Client: The target is a chemosensory protein from Pieridae: MFISIITCLLLSPAIFGYDEKYNNVDVDKIISDDTLLLNYINCFLDKGPCDSDFAQDYRDMLPEVIATACGKCTDIQKKNVRKIITVIFEKKTVLAAELQAKYDPESKYQDKIAALMKDD

The starting nanobody, numbered sequentially like the target, is: QLQLVESGGGLVQAGGSLRLSCTASGFTDIAGWFRQGPGKEREFVASIETSSGITYYADSVKGRFTISRDNAKNTLYLQMNSLKSEDTAVYYCAALQPNKELPYFFKIYWGKGTRVTVSS

Structure prediction before any mutation:
Amino acid sequence: MFISIITCLLLSPAIFGYDEKYNNVDVDKIISDDTLLLNYINCFLDKGPCDSDFAQDYRDMLPEVIATACGKCTDIQKKNVRKIITVIFEKKTVLAAELQAKYDPESKYQDKIAALMKDD
Amino acid sequence: QLQLVESGGGLVQAGGSLRLSCTASGFTDIAGWFRQGPGKEREFVASIETSSGITYYADSVKGRFTISRDNAKNTLYLQMNSLKSEDTAVYYCAALQPNKELPYFFKIYWGKGTRVTVSS
């Protein structure tokens, strides 16, 4: 018990991050396939089923990803999130607004997420 | 400072109709209705792009609810027909505009909400 607690305290928060299997998401395929992109967005908006690869996992993680500004994300996952946010805002502007209204209705996390978007 | 005032909520029997109104002090790029049931997250209901007039609906309300706008009166409407018990919620008028200071974000202006209760 104590060794497990001390081990957790000695490990950085990055070790408690999201599973590295999510690094292998083919973001370019998702953003280039309009139907696939819409399926994920509709899952996140509760407008459709979460049947696409890992969609339910992403839906379950979304509140925390937004609240921490991807604080638990790997570097690869951060790059993927930046690309997806950019594409949704540029190509699906109304859906981007709906996502923001659902997941950050009080606009609490915009400064931290803006900093994420600027970081390479 | 954009202000939004909702009206038209109330108690109605299942199968009935209600018309919600939202008077705004100005226009934004996107106007819409969201709702929040007891113990639930705020969810999208319907929206309209103010310049183009294009409308969007959640699947759960499609064919039953109609969003419209009166440009001369700065008023947004939600006509709710064939009401079901699951439509019971506080309905929020929302106005969304791109945030000029934070790329990839919207400023969201919320009304105080109007309560809709659908009895069986």

Consultant: Every structure and change in binding discussed here is predicted, not measured.

Client: What does Y104F do to the binder?

Consultant: Predicted binding is essentially unchanged, so the starting design remains the incumbent. Either ring lies against the target's Ile85, Thr86, Phe89 and Met117, which suggests that the tyrosine hydroxyl adds little on this largely hydrophobic patch.

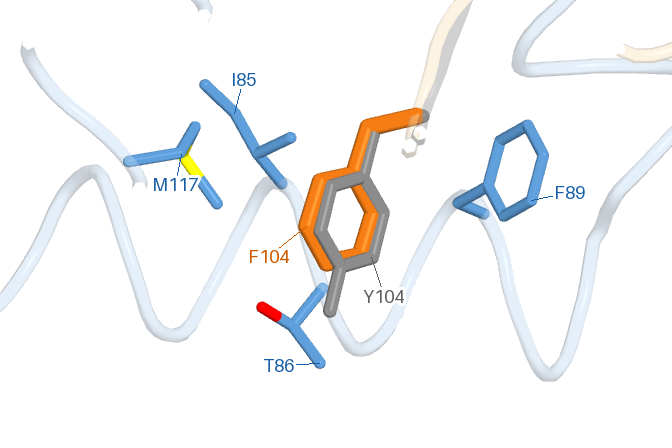
Y104F beside target Ile85, Thr86, Phe89 and Met117, with the old side chain gray, the new one orange and target residues blue. Here and below, any dashes link polar atoms that lie close in one sampled model; the discussion ignores those that don't recur across predictions.

Client: How about I30Y?

Consultant: That mutant is predicted to bind worse. Binder Ile30 rests on target Val94; tyrosine keeps that contact and also reaches target Glu98, forming a hydrogen bond. The added contacts don't explain the decline.

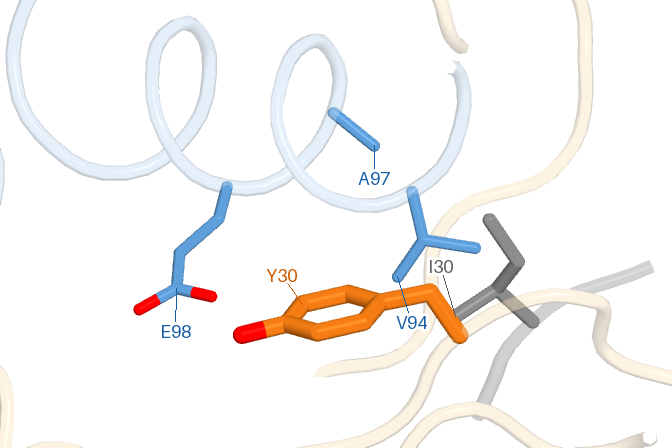
I30Y with target Val94, Ala97 and Glu98.

Client: And S52D, K100P and E101L together?

Consultant: They are expected to reduce affinity. None of the original residues touches the target consistently, yet the mutant cannot be placed on it reliably. Altered loop shape or charge may be responsible, but no single replacement can be blamed.

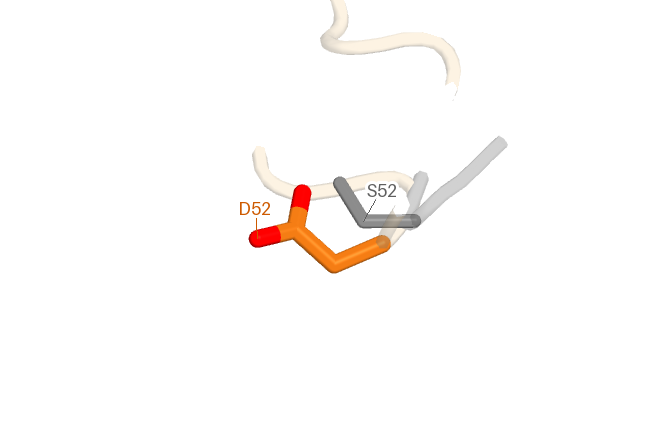
S52D, with the mutant laid onto the incumbent's pose and no target residue near enough to draw.

Client: What happens with E49Y, Y104V and F105M?

Consultant: Predicted binding is greatly reduced. In the incumbent, binder Glu49 meets target Val94, binder Tyr104 covers the hydrophobic patch, and binder Phe105 lies against target Gln110, Ile113 and Ala114. The mutant has no dependable bound arrangement, perhaps because it disturbs all these sites at once.

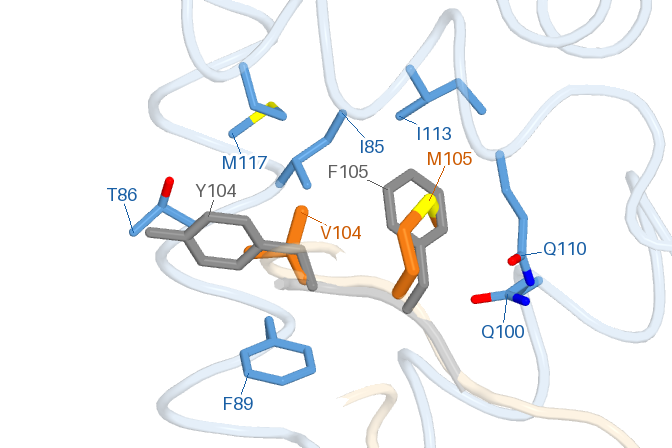
Y104V and F105M among target Ile85, Thr86, Phe89, Gln110, Ile113 and Met117.

Client: What about S47R?

Consultant: It is expected to hurt badly. Binder Ser47 only grazes target Val94 and Glu98. Arginine might seem a good partner for that glutamate, but its bulk may not fit. That is a guess, since the mutant's placement is uncertain.

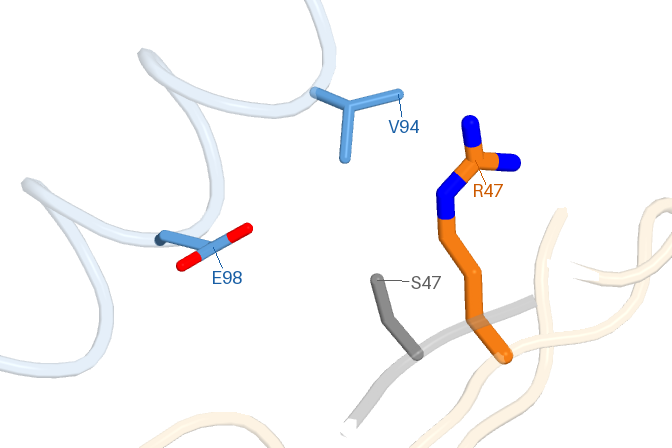
S47R near target Val94 and Glu98.

Client: How does L102S fare?

Consultant: It is predicted to bind worse. Binder Leu102 leans on target Gln110, whereas serine merely brushes target Ala114. The shorter, polar side chain probably covers too little of this helix.

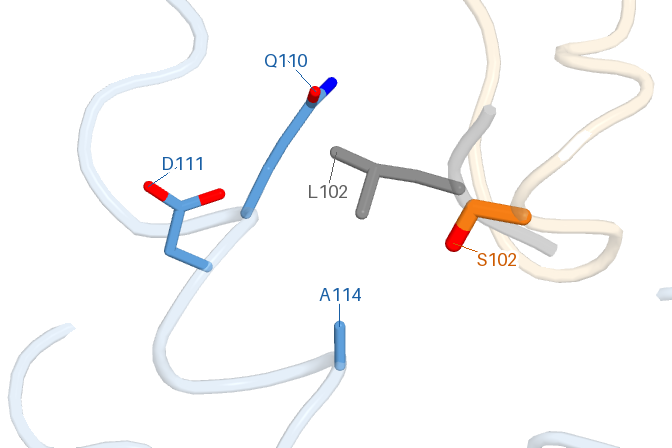
L102S with target Gln110, Asp111 and Ala114.

Client: And F105T?

Consultant: Predicted binding is improved, and this mutant becomes the incumbent. Threonine keeps the phenylalanine's contacts with target Gln110 and Ile113 and adds a hydrogen bond to Gln110. It gives up target Ala114, which binder Leu102 now reaches. A small polar residue seems to suit the glutamine, even though the salt bridge from binder Glu41 to target Lys102 disappears in this model.

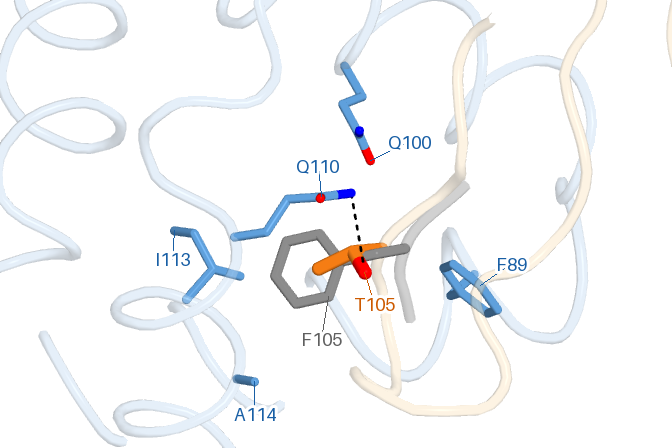
F105T amid target Phe89, Gln100, Gln110, Ile113 and Ala114.

Client: With Thr105 in the binder, what does L102S do?

Consultant: Again it is expected to reduce affinity. Leucine here sits against target Gln110, Asp111 and Ala114, all of which serine hardly reaches. A new hydrogen bond from binder Asn99 to target Gln110 apparently fails to compensate.

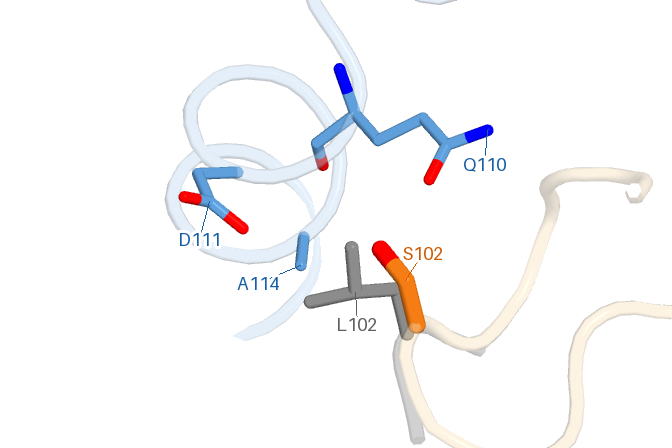
L102S in the Thr105 binder, beside target Gln110, Asp111 and Ala114.

Client: What comes of I108S?

Consultant: This replacement is expected to hurt. Binder Ile108 nestles against target Gln100 and Ala101. Serine trades that for a hydrogen bond to target Ser107, while binder Thr105 loses its bond to target Gln110. Nonpolar bulk seems worth more here than the new polar contact.

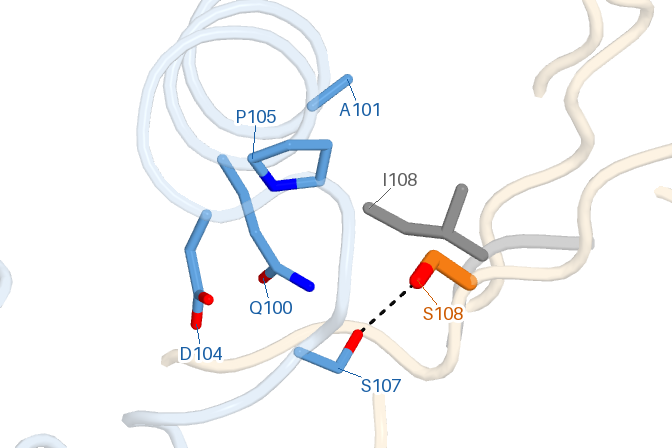
I108S with target Gln100, Ala101, Asp104, Pro105 and Ser107.

Client: How about Y104I?

Consultant: Predicted binding is reduced. Isoleucine retains target Phe89 and Met117 but misses Ile85 and Thr86. Next door, binder Thr105 and Phe106 lose their hydrogen bonds to target Gln110, and Thr105 leaves target Ile113. Since phenylalanine is tolerated at 104, the position probably needs a ring's breadth as well as hydrophobicity.

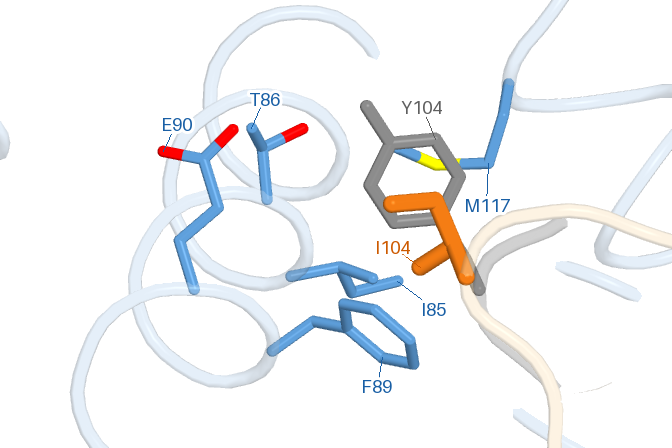
Y104I against target Ile85, Thr86, Phe89, Glu90 and Met117.

Client: And L96F?

Consultant: The mutant is predicted to bind better and takes over as incumbent, carrying F105T along. Binder Leu96 touches target Ala97; phenylalanine spans both Ala97 and Ala101, and binder Ile30 gains contact with target Thr93. The small alanines plausibly leave a flat stretch of helix that a ring covers well.

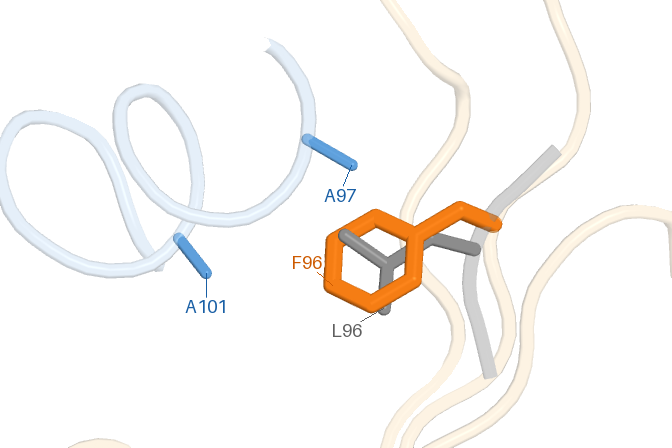
L96F beside target Ala97 and Ala101.

Client: What does P103R do?

Consultant: It leaves predicted binding about the same, so the incumbent stays. Proline and arginine alike only skim target Ala114, suggesting that this side chain contributes little to the interface.

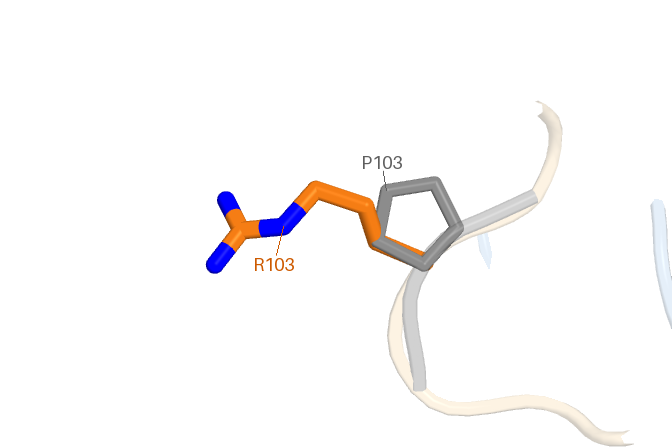
P103R, with no target residue close enough to be drawn.

Client: What about P98R, N99S and K100P together?

Consultant: They are expected to enhance affinity, and all three join the incumbent. Binder Pro98 has no lasting target contact, whereas arginine hydrogen-bonds to the backbone of target Phe89. Binder position 99 loses its faint touch on target Gln110, and position 100 has no steady contact either way.

Elsewhere, binder Ile108 gains contact with target Pro105 and a backbone hydrogen bond to target Ser107, while binder Leu102 loosens from target Gln110, Asp111 and Ala114. The loop may be settling differently. Arginine's long reach is an appealing explanation, but no mutant isolates it.

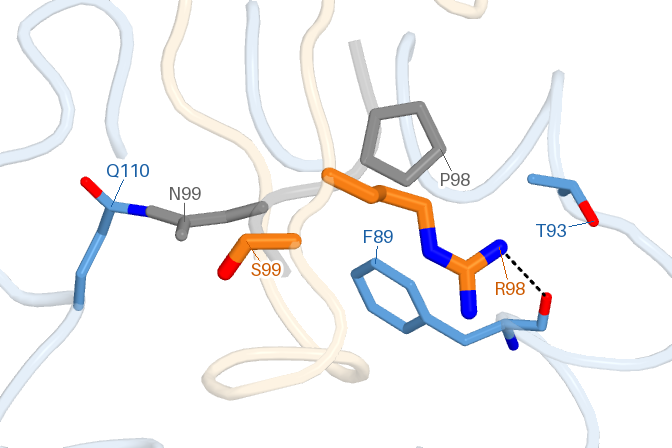
P98R and N99S with target Phe89, Thr93 and Gln110.

Client: How does F106L fare?

Consultant: It is predicted to bind far worse. Binder Phe106 sits among target Phe89, Ala96, Ala97 and Gln100, with backbone hydrogen bonds to Gln100, Ser107 and Gln110. Leucine keeps only Phe89, Ala97 and the bond to Gln100, and binder Ile108 loses its bond to target Ser107. The ring probably holds the surrounding backbone in place, and new contacts from binder Arg98 and Leu102 don't appear to make up for it.

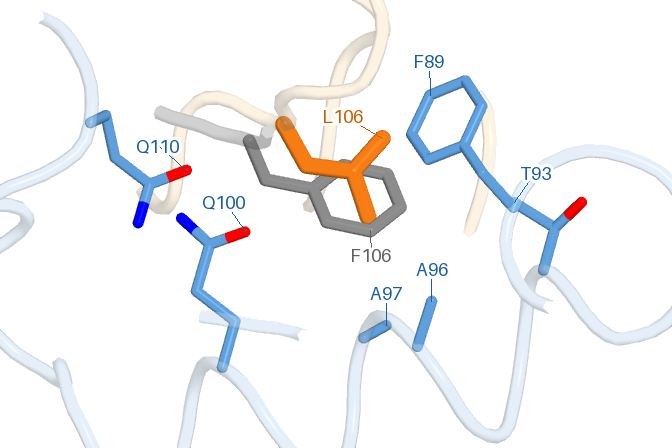
F106L among target Phe89, Thr93, Ala96, Ala97, Gln100 and Gln110.

Client: And L102N, Y104T and I108A?

Consultant: Predicted binding is sharply reduced. Binder Asn102 sits closer to target Ala114 than leucine does and hydrogen-bonds to target Lys118. However, binder Thr104 loses target Ile85 and Thr86, and binder Ala108 loses target Gln100, Ala101 and Pro105, keeping just its backbone bond to Ser107. Binder Phe106 also sheds contacts. The shares can't be separated, though the result agrees with the earlier single replacements that shrink 104 to isoleucine and 108 to serine.

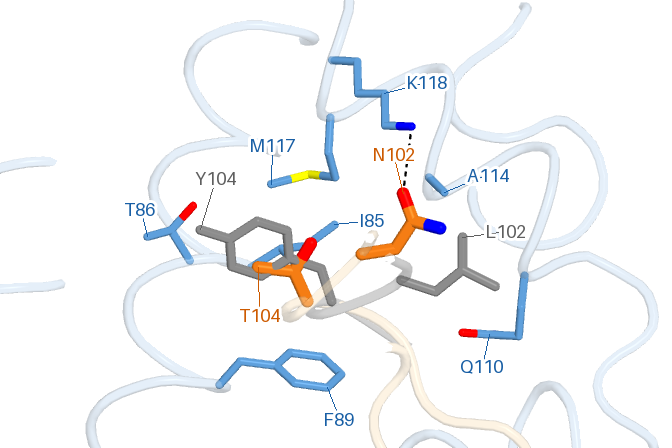
Y104T and L102N with target Ile85, Thr86, Phe89, Ala114, Met117 and Lys118.

Client: What happens with K107L?

Consultant: It is expected to reduce affinity. Both lysine and leucine make only glancing contact with target Ser107 and Gln110. Binder Leu102 regains target Gln110, but binder Arg98 loses its bond to the backbone of target Phe89, so the effect may be indirect.

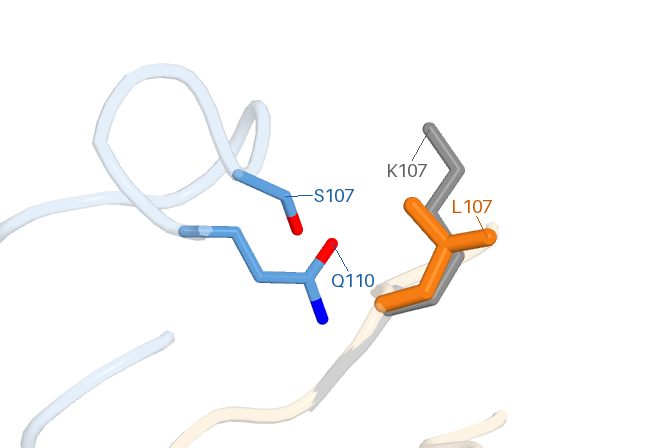
K107L near target Ser107 and Gln110.

Client: Which design comes out best overall?

Consultant: The incumbent carrying L96F, P98R, N99S, K100P and F105T. It is predicted to bind far better than the start, and its interface is modelled with confidence. Its sequence is: QLQLVESGGGLVQAGGSLRLSCTASGFTDIAGWFRQGPGKEREFVASIETSSGITYYADSVKGRFTISRDNAKNTLYLQMNSLKSEDTAVYYCAAFQRSPELPYTFKIYWGKGTRVTVSS

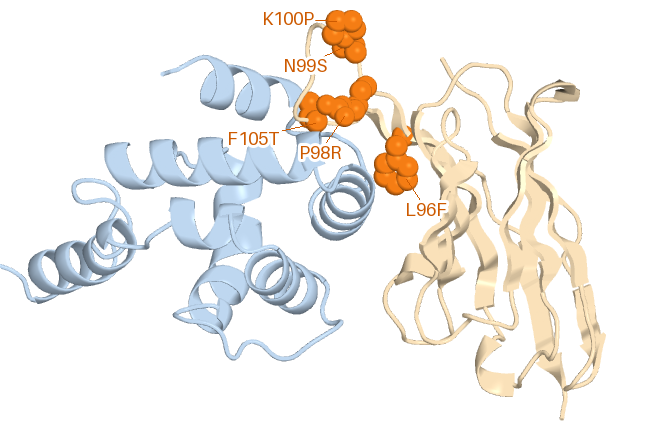
The whole final complex, with the target pale blue, the binder pale orange and side chains that differ from the start as orange spheres.

Client: So what does this target want from a binder?

Consultant: The predictions favor aromatic rings on its helices: binder Tyr104, or phenylalanine there, over target Ile85, Thr86, Phe89 and Met117; binder Phe106 beside target Phe89, Ala96 and Ala97; and binder Phe96 across target Ala97 and Ala101. Binder Ile108 adds nonpolar bulk, and the backbone at 106 and 108 bonds to the target's polar Gln100, Ser107 and Gln110 region. Small, polar threonine is favored at binder position 105, as are Arg98, Ser99 and Pro100 as a set.

Around that core, binder Ile30, Glu49 and Tyr56 meet target Val94, binder Phe34 and Trp110 meet target Ala101, and binder Glu41 again pairs with target Lys102.

In the binder, the predictions argue against removing the rings at 104 or 106, putting serine at 102 or 108, or introducing tyrosine at 30, arginine at 47 or leucine at 107. A new hydrogen bond is no guarantee of better predicted binding, especially when it costs close nonpolar contact.